Mutational analysis of a minibinder against a Tessaracoccus DUF4312 family protein

The target is a DUF4312 family protein from Tessaracoccus.

Target sequence: MQTEDRKVTVTGKGETLQRAFQDALNDMRRQLLKGKPEALLNADPVEVKVLKAVRHVWTEKFFGLFFKRQRENYLLTIRFTVRVSFVDLTTIDITEVAEQPGWTQRVLQMK

Starting binder sequence: MSEEEEKLEILFLMFRFLLKYLVEGGEDSEVYEKYVKAFVRALDSSPEEAREIVEKMLEREEEE

In silico complex, binder last:
């Protein structure tokens, strides 16, 4: 079993702050589960820090100047620090078993 | 404890819950997104209500 601190920087965006946060947490999930040859045994949070939070606001026009509406987008950048305990699957000794035809071995024993 | 500090603590609890879900092999994105929505709702609530929401979610996981 090995233990280490991992820092994961994620981004998320959306038309509401809630969706941007959801997107960022989904990015966290993807980065933590990213095809590593390991078995996670435990993961404890060490730090959560919002590095950047930006709201972009603009006016969108519809039917030329007939309709106007205000649009907004949020961008979040968050750093997570996670203390993980895991087993590195590449260090496991694998015993290979080759099967032999049973009839050959039996014939030799009959002698 | 200030509102800012309490919201950071709620974010920390949410992060702990999501990490526990991922370690236990939670790959259902709909369930994961449901939990994230609940935590975001908690962040929009009063600090006391938000803490109760997060703690209840953690307790229910242990009962299953």

All structures and outcomes here are computed predictions and may differ from real binding.

The first variant combines Gly26Ala, in a binder loop, with Val40Ala, in helix 2. Neither original residue has assignable contacts, because the starting design, which serves as the parent until replaced, has no reliable placement on the target. The pair is predicted to reduce affinity. The variant also lacks a placement, so contacts cannot explain the decline.

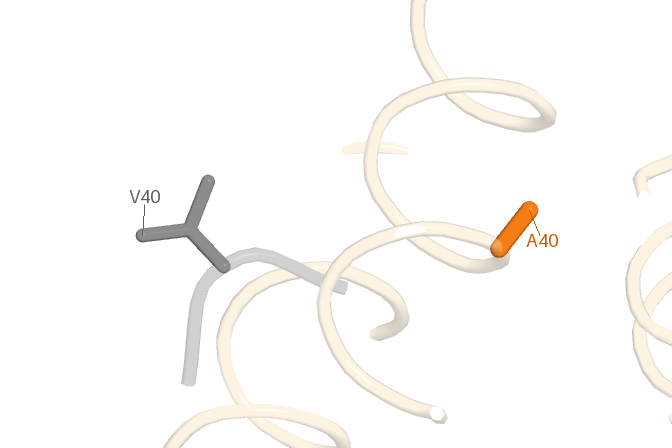
Val40Ala with the parent overlaid on the variant's pose, old side chain gray and new orange; target residues, blue elsewhere, are too distant to draw. The close-ups each come from a single predicted structure, whose polar contacts are dashed; the text goes by what most predictions agree on, which may be fewer bonds.

Phe15Tyr adds a hydroxyl to an aromatic ring in helix 1 of the same parent. In the prediction, this binder roughly matches the parent. Tyr15 can be located against target Met28, Pro45, Val48 and Phe80, suggesting that this nonpolar patch accepts a ring, but the mutation is not kept.

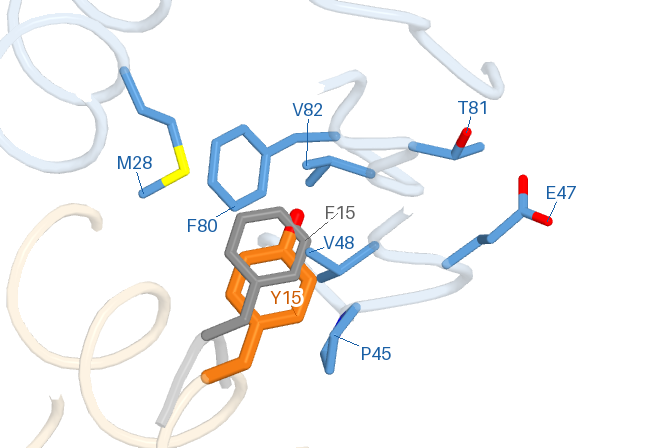
Phe15Tyr with target Met28, Pro45, Val48 and Phe80.

Leu19Glu puts a charge in helix 1, and Val36Ala shortens a helix 2 side chain, both at sites without defined contacts. Introducing them is expected to lower binding. No dependable binding mode emerges to explain why, and the parent stays.

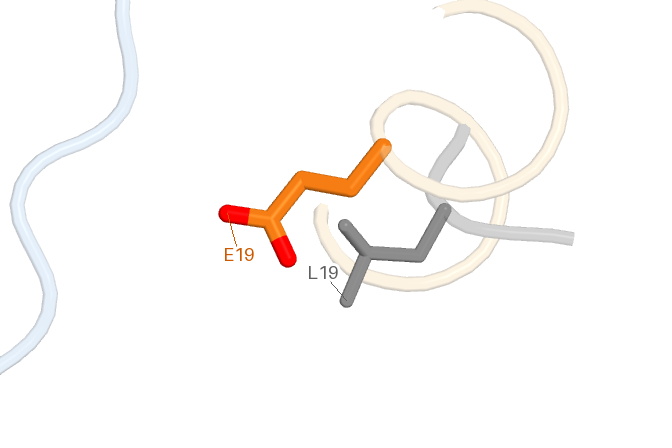
Leu19Glu with the parent overlaid on the variant's pose and no target residue nearby.

Val36Ala is next paired with Leu43Met, also in helix 2 and likewise without known partners. Under these mutations, the modelled interface becomes stronger. The binder now docks with Ala36 against target Leu25 and Met43 against target Phe21. A small alanine and a flexible methionine may let the helix settle onto this hydrophobic face, though their contributions are not separated. This variant becomes the parent.

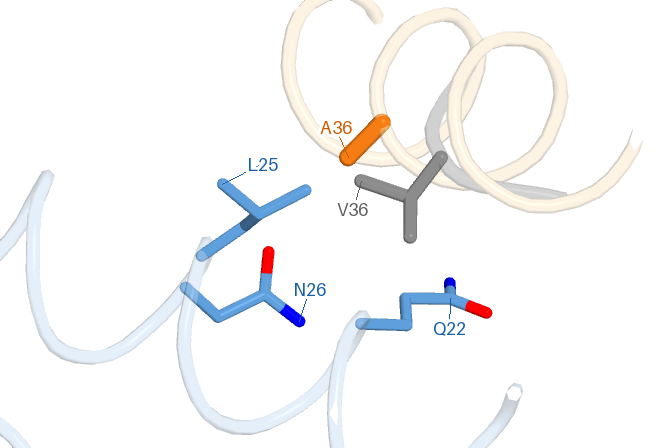
Val36Ala with target Gln22, Leu25 and Asn26.

Glu33Lys and Val40Ile both alter helix 2, where Glu33 grazes target Gln22 and Asn26, and Val40 rests against target Gln18, Phe21 and Gln22. Compared with the parent, the pair is predicted to reduce affinity sharply. The docking becomes uncertain, possibly through crowding at position 40 or the charge reversal, and both are dropped.

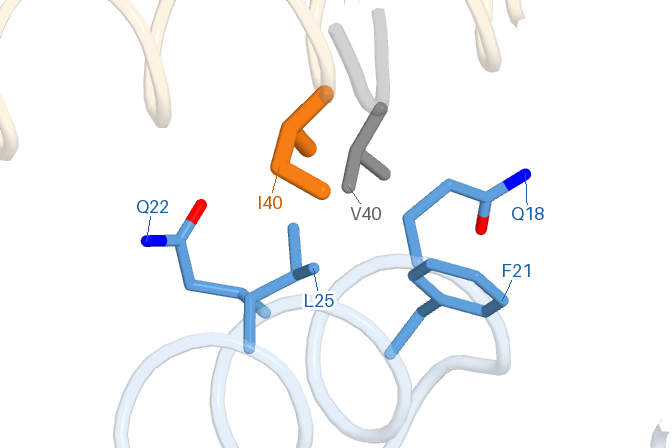
Val40Ile with target Gln18, Phe21, Gln22 and Leu25.

Val40His alone replaces the valine facing target Gln18, Phe21 and Gln22. This binder is predicted to underperform the parent by a wide margin and is discarded. It has no reliable placement, suggesting that an imidazole ring is too bulky for the space between the binder and target helices.

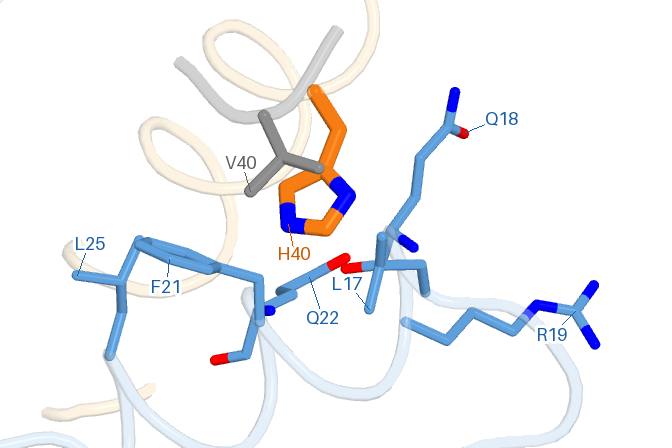
Val40His overlaid on the parent's pose, with target Gln18, Phe21 and Gln22.

Ser29Trp enlarges a helix 2 residue that only brushes target Arg29, while Met43Leu reverts the residue lying against target Phe21. Introducing both is expected to lower binding. The defined binding mode disappears, which would fit a useful role for Met43, although the tryptophan could equally be responsible. The parent is retained.

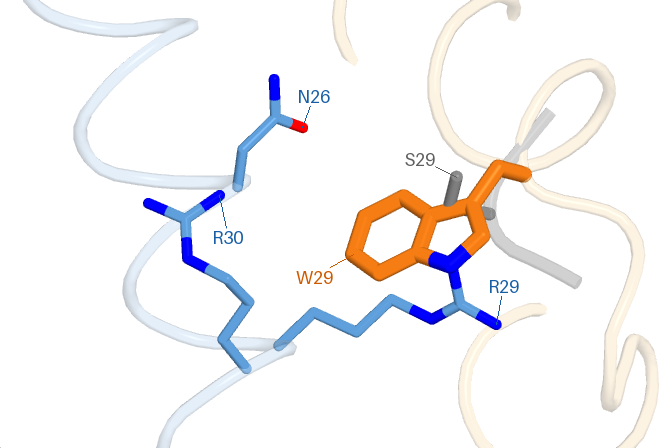
Ser29Trp with target Asn26, Arg29 and Arg30.

Leu22Trp changes a helix 1 residue that contacts target Arg29 and Leu33, and Glu27Trp a loop residue that skims the same arginine. The computed interface becomes much weaker, and neither is kept. No trustworthy complex results, perhaps because the indole rings cannot fit around target Arg29.

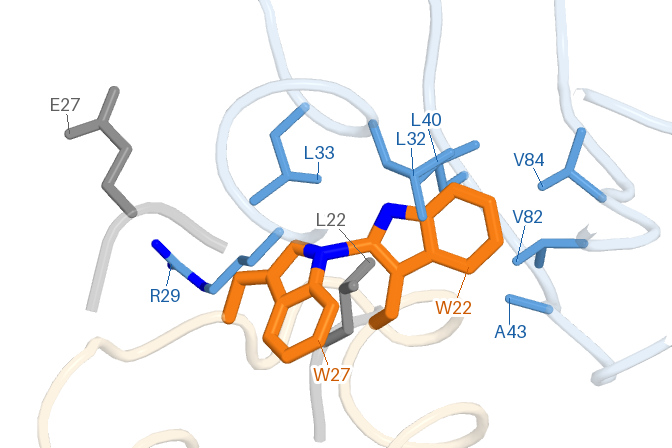
Leu22Trp and Glu27Trp overlaid on the parent's pose, with target Arg29, Leu32 and Leu33.

Tyr32Met is combined with Val40Glu in helix 2. Tyr32 lies against target Leu25 and Arg29 and hydrogen-bonds to the Leu25 backbone, while Val40 meets target Gln18, Phe21 and Gln22. The pair is predicted to reduce affinity and is rejected. The binder's position becomes uncertain; methionine cannot supply the hydroxyl's bond, and burying a glutamate is probably costly.

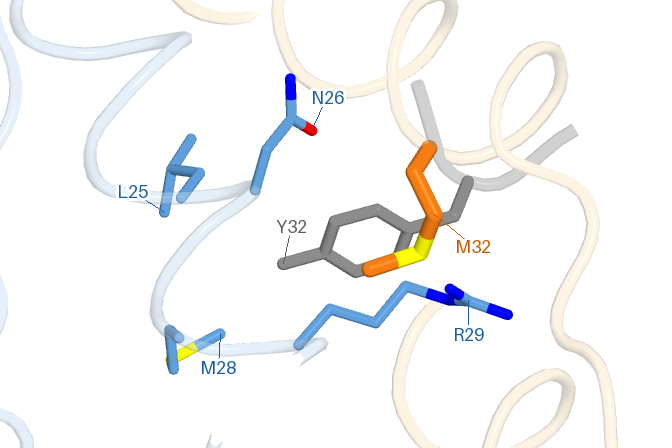
Tyr32Met overlaid on the parent's pose, with target Leu25 and Arg29.

Leu19Lys and Val23Ile alter the side of helix 1 facing the target's strands. Leu19 touches target Ala43, Asp44, Pro45 and Val82, and Val23 covers target Leu40 through Ala43. Introducing them is expected to lower binding greatly. Reliable docking is lost, plausibly from placing charge in a largely nonpolar site or bulk against the strand, and the parent stands.

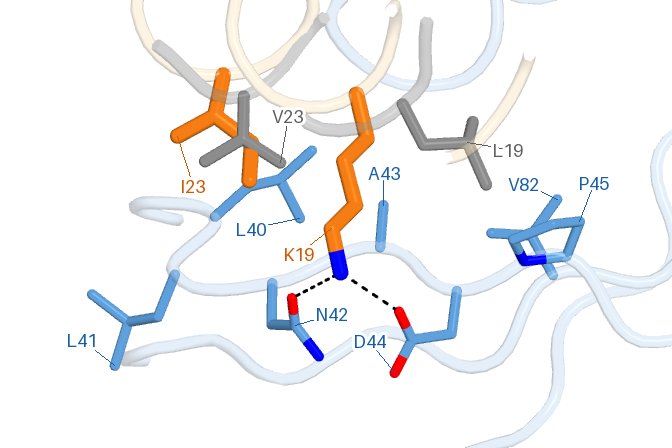
Leu19Lys and Val23Ile with target Leu40 through Pro45 and Val82.

Arg16Ser and Leu22Tyr also fall in helix 1. Arg16 forms a salt bridge with target Asp44 and rests on Pro45, while Leu22 meets target Arg29 and Leu33. The modelled interface becomes far weaker, and the variant, which cannot be placed reliably, is dropped. Serine cannot form the salt bridge, and tyrosine may fit the leucine site poorly.

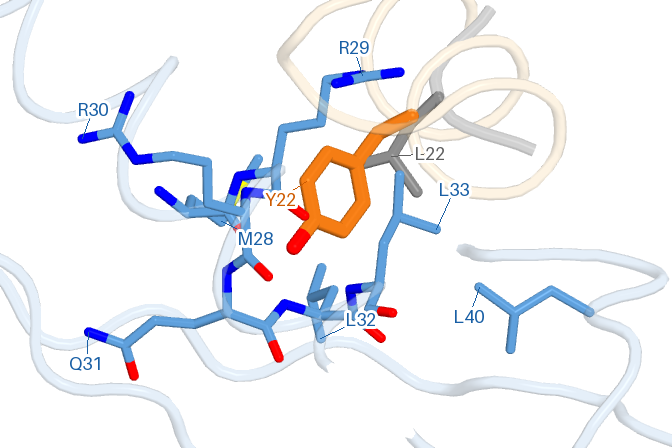
Leu22Tyr overlaid on the parent's pose, with target Arg29, Leu32 and Leu33.

Phe15Tyr returns alongside Leu22Arg. In this parent, Phe15 sits against target Met28, Pro45, Val48 and Phe80, and Leu22 against target Arg29 and Leu33. The combination is predicted to reduce affinity severely and is not retained. The binding mode is unresolved. Repulsion between binder Arg22 and target Arg29 is plausible, although Phe15Tyr alone appears neutral only in a different parent.

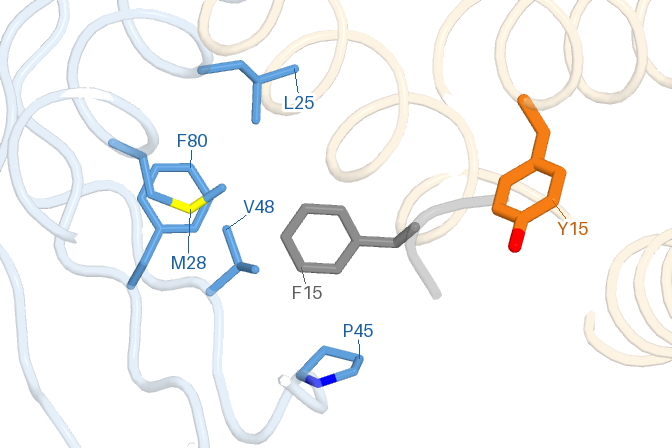
Phe15Tyr overlaid on the parent's pose, with target Met28, Pro45, Val48 and Phe80.

Leu19Arg and Leu22Gly replace the leucines that meet the target's strands around Pro45 and its helix around Leu33, respectively. In the prediction, this binder falls far short of the parent and is set aside. It lacks a credible placement, probably because hydrophobic packing is removed; glycine may also destabilize helix 1.

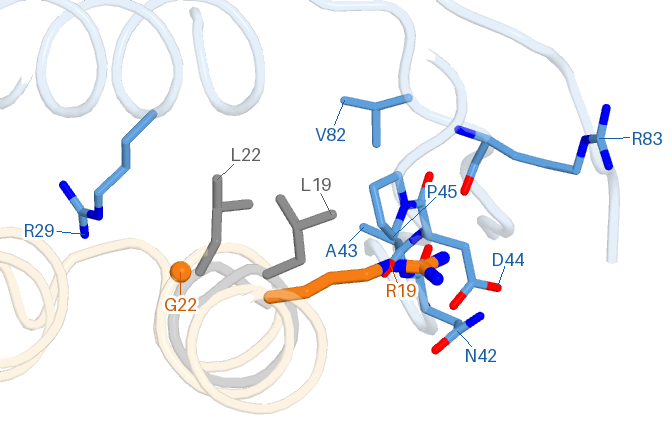
Leu19Arg and Leu22Gly overlaid on the parent's pose, with target Arg29, Asp44, Pro45 and Val82.

Val40Ser substitutes a small polar residue for the valine against target Gln18, Phe21 and Gln22. Introducing it is expected to raise binding substantially. Ser40 keeps those neighbors and adds a hydrogen bond to the target Gln22 backbone. Binder Glu33 gains a salt bridge with target Arg29, and binder Arg41 reaches target Gln18, while binder Asp44 loses its hydrogen bond and packing there. Since the variants carrying alanine, isoleucine, histidine or glutamate here all decline, the site seems to favor small size together with a hydroxyl, though of those only histidine is tested alone. This variant becomes the parent.

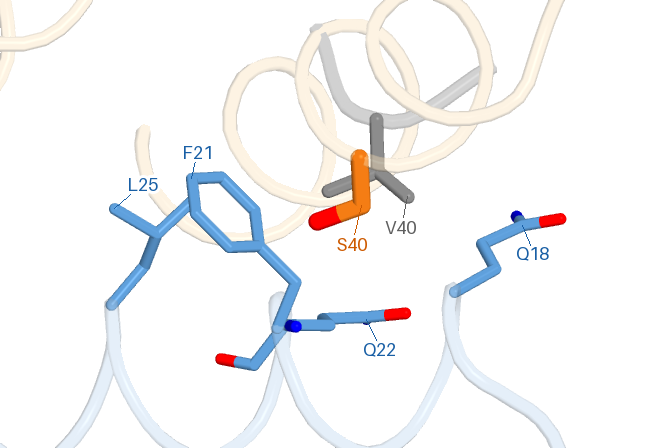
Val40Ser with target Gln18, Phe21, Gln22 and Leu25.

Phe12Met changes a helix 1 residue resting on target Pro45, and Asp44Ala a helix 2 residue in marginal contact with target Leu17 and Gln18. Under these mutations, the computed interface becomes stronger. Met12 still meets target Pro45, and Ala44 settles against target Gln18. The salt bridge from binder Arg16 to target Asp44 reappears, while that from binder Glu33 to target Arg29 is lost. Exchanging an unpaired carboxylate for helix-favoring alanine may help, but neither mutation is isolated. Both pass into the new parent.

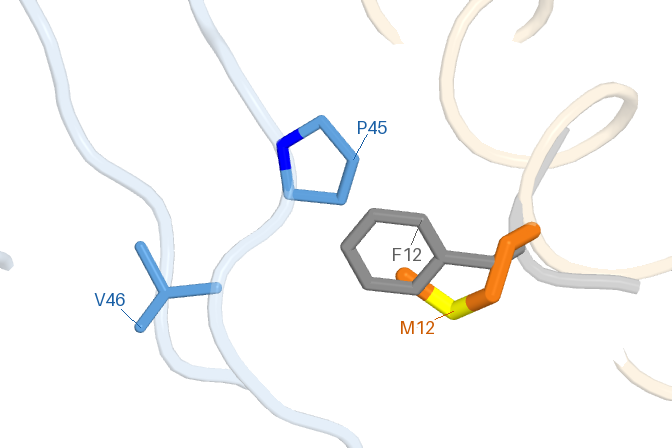
Phe12Met with target Pro45 and Val46.

Phe15Leu and Leu22Ile exchange hydrophobic residues in helix 1. Phe15 touches target Met28, Pro45, Val48 and Phe80, and Leu22 now touches target Arg29, Leu32 and Leu33. The pair is predicted to reduce affinity and is not kept. Leu15 no longer reaches target Val48, nor Ile22 target Leu32. Binder Met12 and Leu19 pick up target Val46 and Met28, but binder Phe39 and Ala44 lose target Phe21 and Gln18. Shape therefore appears to matter as well as hydrophobicity.

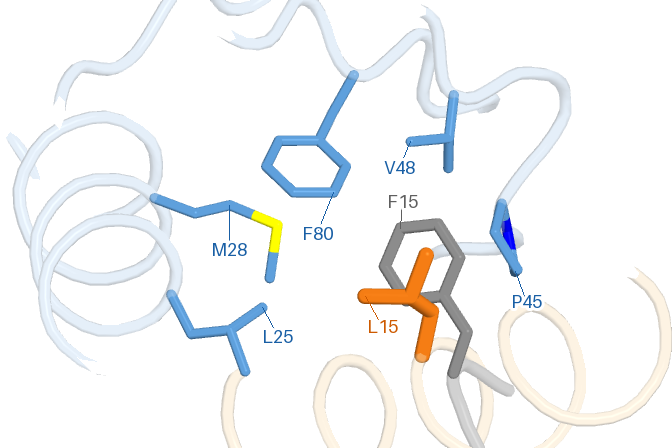
Phe15Leu with target Met28, Pro45, Val48 and Phe80.

Glu27Lys alters a loop residue that now makes a backbone hydrogen bond to target Arg29, and Arg41Pro a helix 2 residue lying on target Gln18. This binder is predicted to underperform the parent greatly and is discarded. Its docking is unreliable; proline probably disrupts the helix, and lysine may be repelled by the target arginine.

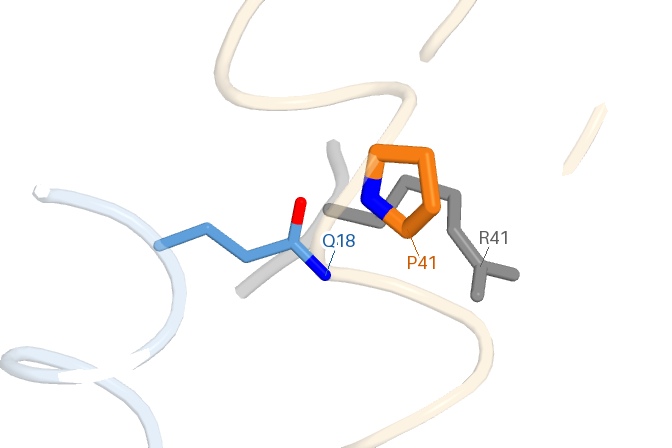
Arg41Pro overlaid on the parent's pose, with target Gln18.

Leu58Asn lies in helix 3, where the leucine makes no consistent contact with the target. Introducing it is expected to lower binding sharply, so the parent remains. Asn58 has no consistent contact either. Binder Leu22 loses target Leu32, and binder Gly26 its backbone hydrogen bond to target Arg29, while binder Glu33 gains a salt bridge to that arginine and binder Ala44 reaches target Leu17. These shifts hardly explain so large a decline, which may reflect disturbed packing within the binder.

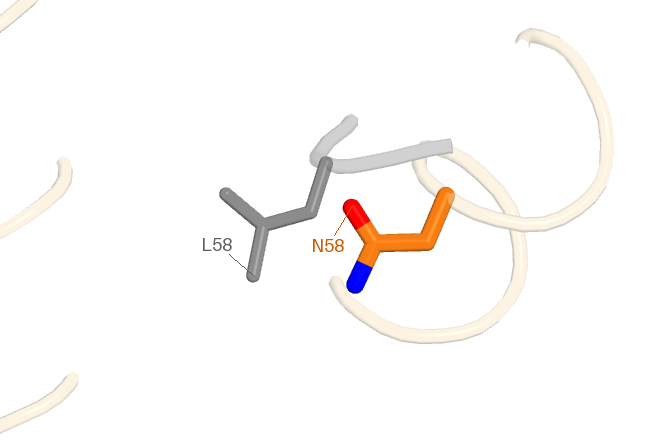
Leu58Asn with the parent overlaid on the variant's pose and no target residue nearby.

Arg16Asp reverses the charge that pairs with target Asp44, and Glu27Asp shortens the loop residue whose backbone bonds to target Arg29. The modelled interface becomes much weaker, and neither is adopted. Asp16 still touches target Pro45 but lies close to target Asp44, where repulsion is likely. Asp27 only grazes target Arg29, binder Gly26 loses its bond there, and binder Leu19 and Leu22 lose some packing. Extra packing by binder Met12 and a hydrogen bond from binder Lys20 to the target Ala43 backbone apparently do not compensate.

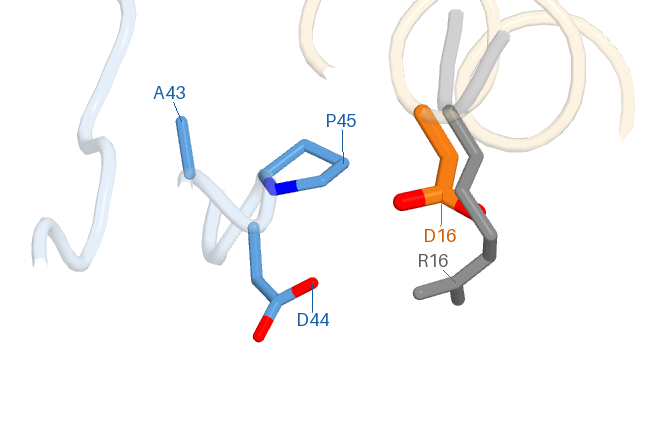
Arg16Asp with target Ala43, Asp44 and Pro45.

The best design carries Phe12Met, Val36Ala, Val40Ser, Leu43Met and Asp44Ala. It is predicted to bind far better than the starting design, through a confidently modelled interface.

Final binder sequence: MSEEEEKLEILMLMFRFLLKYLVEGGEDSEVYEKYAKAFSRAMASSPEEAREIVEKMLEREEEE

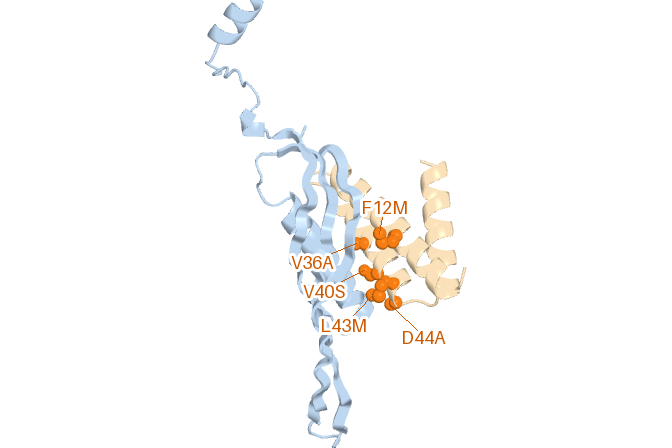
The final complex, with the target pale blue, the binder pale orange and the side chains that differ from the start as orange spheres.

Against this target, the predictions favor two helices presenting a closely fitted, mostly hydrophobic face. On binder helix 1, they favor an aromatic ring at position 15 for the patch formed by target Met28, Pro45, Val48 and Phe80, leucines at 19 and 22, and valine at 23 along the target strand. Met12 rests on target Pro45, and a positive charge at position 16 complements target Asp44.

On binder helix 2, the predictions favor small residues where the target helix comes close: alanine at 36 and, most clearly, serine at 40 with its hydrogen bond to the target backbone. Around these, binder Tyr32, Phe39 and Met43 cover target Leu25 and Phe21, Tyr32 supplies another hydrogen bond, and Ala44 meets target Gln18. The binder's loop backbone at Gly26 and Glu27 engages target Arg29.

The predictions disfavor bulk at binder position 40 and a polar asparagine in place of Leu58, even though that residue lies outside the interface. On the less certain evidence of paired mutations, they also disfavor charge at 19, replacement of Leu22 or Tyr32, loss or reversal of the charge at 16, and proline within helix 2.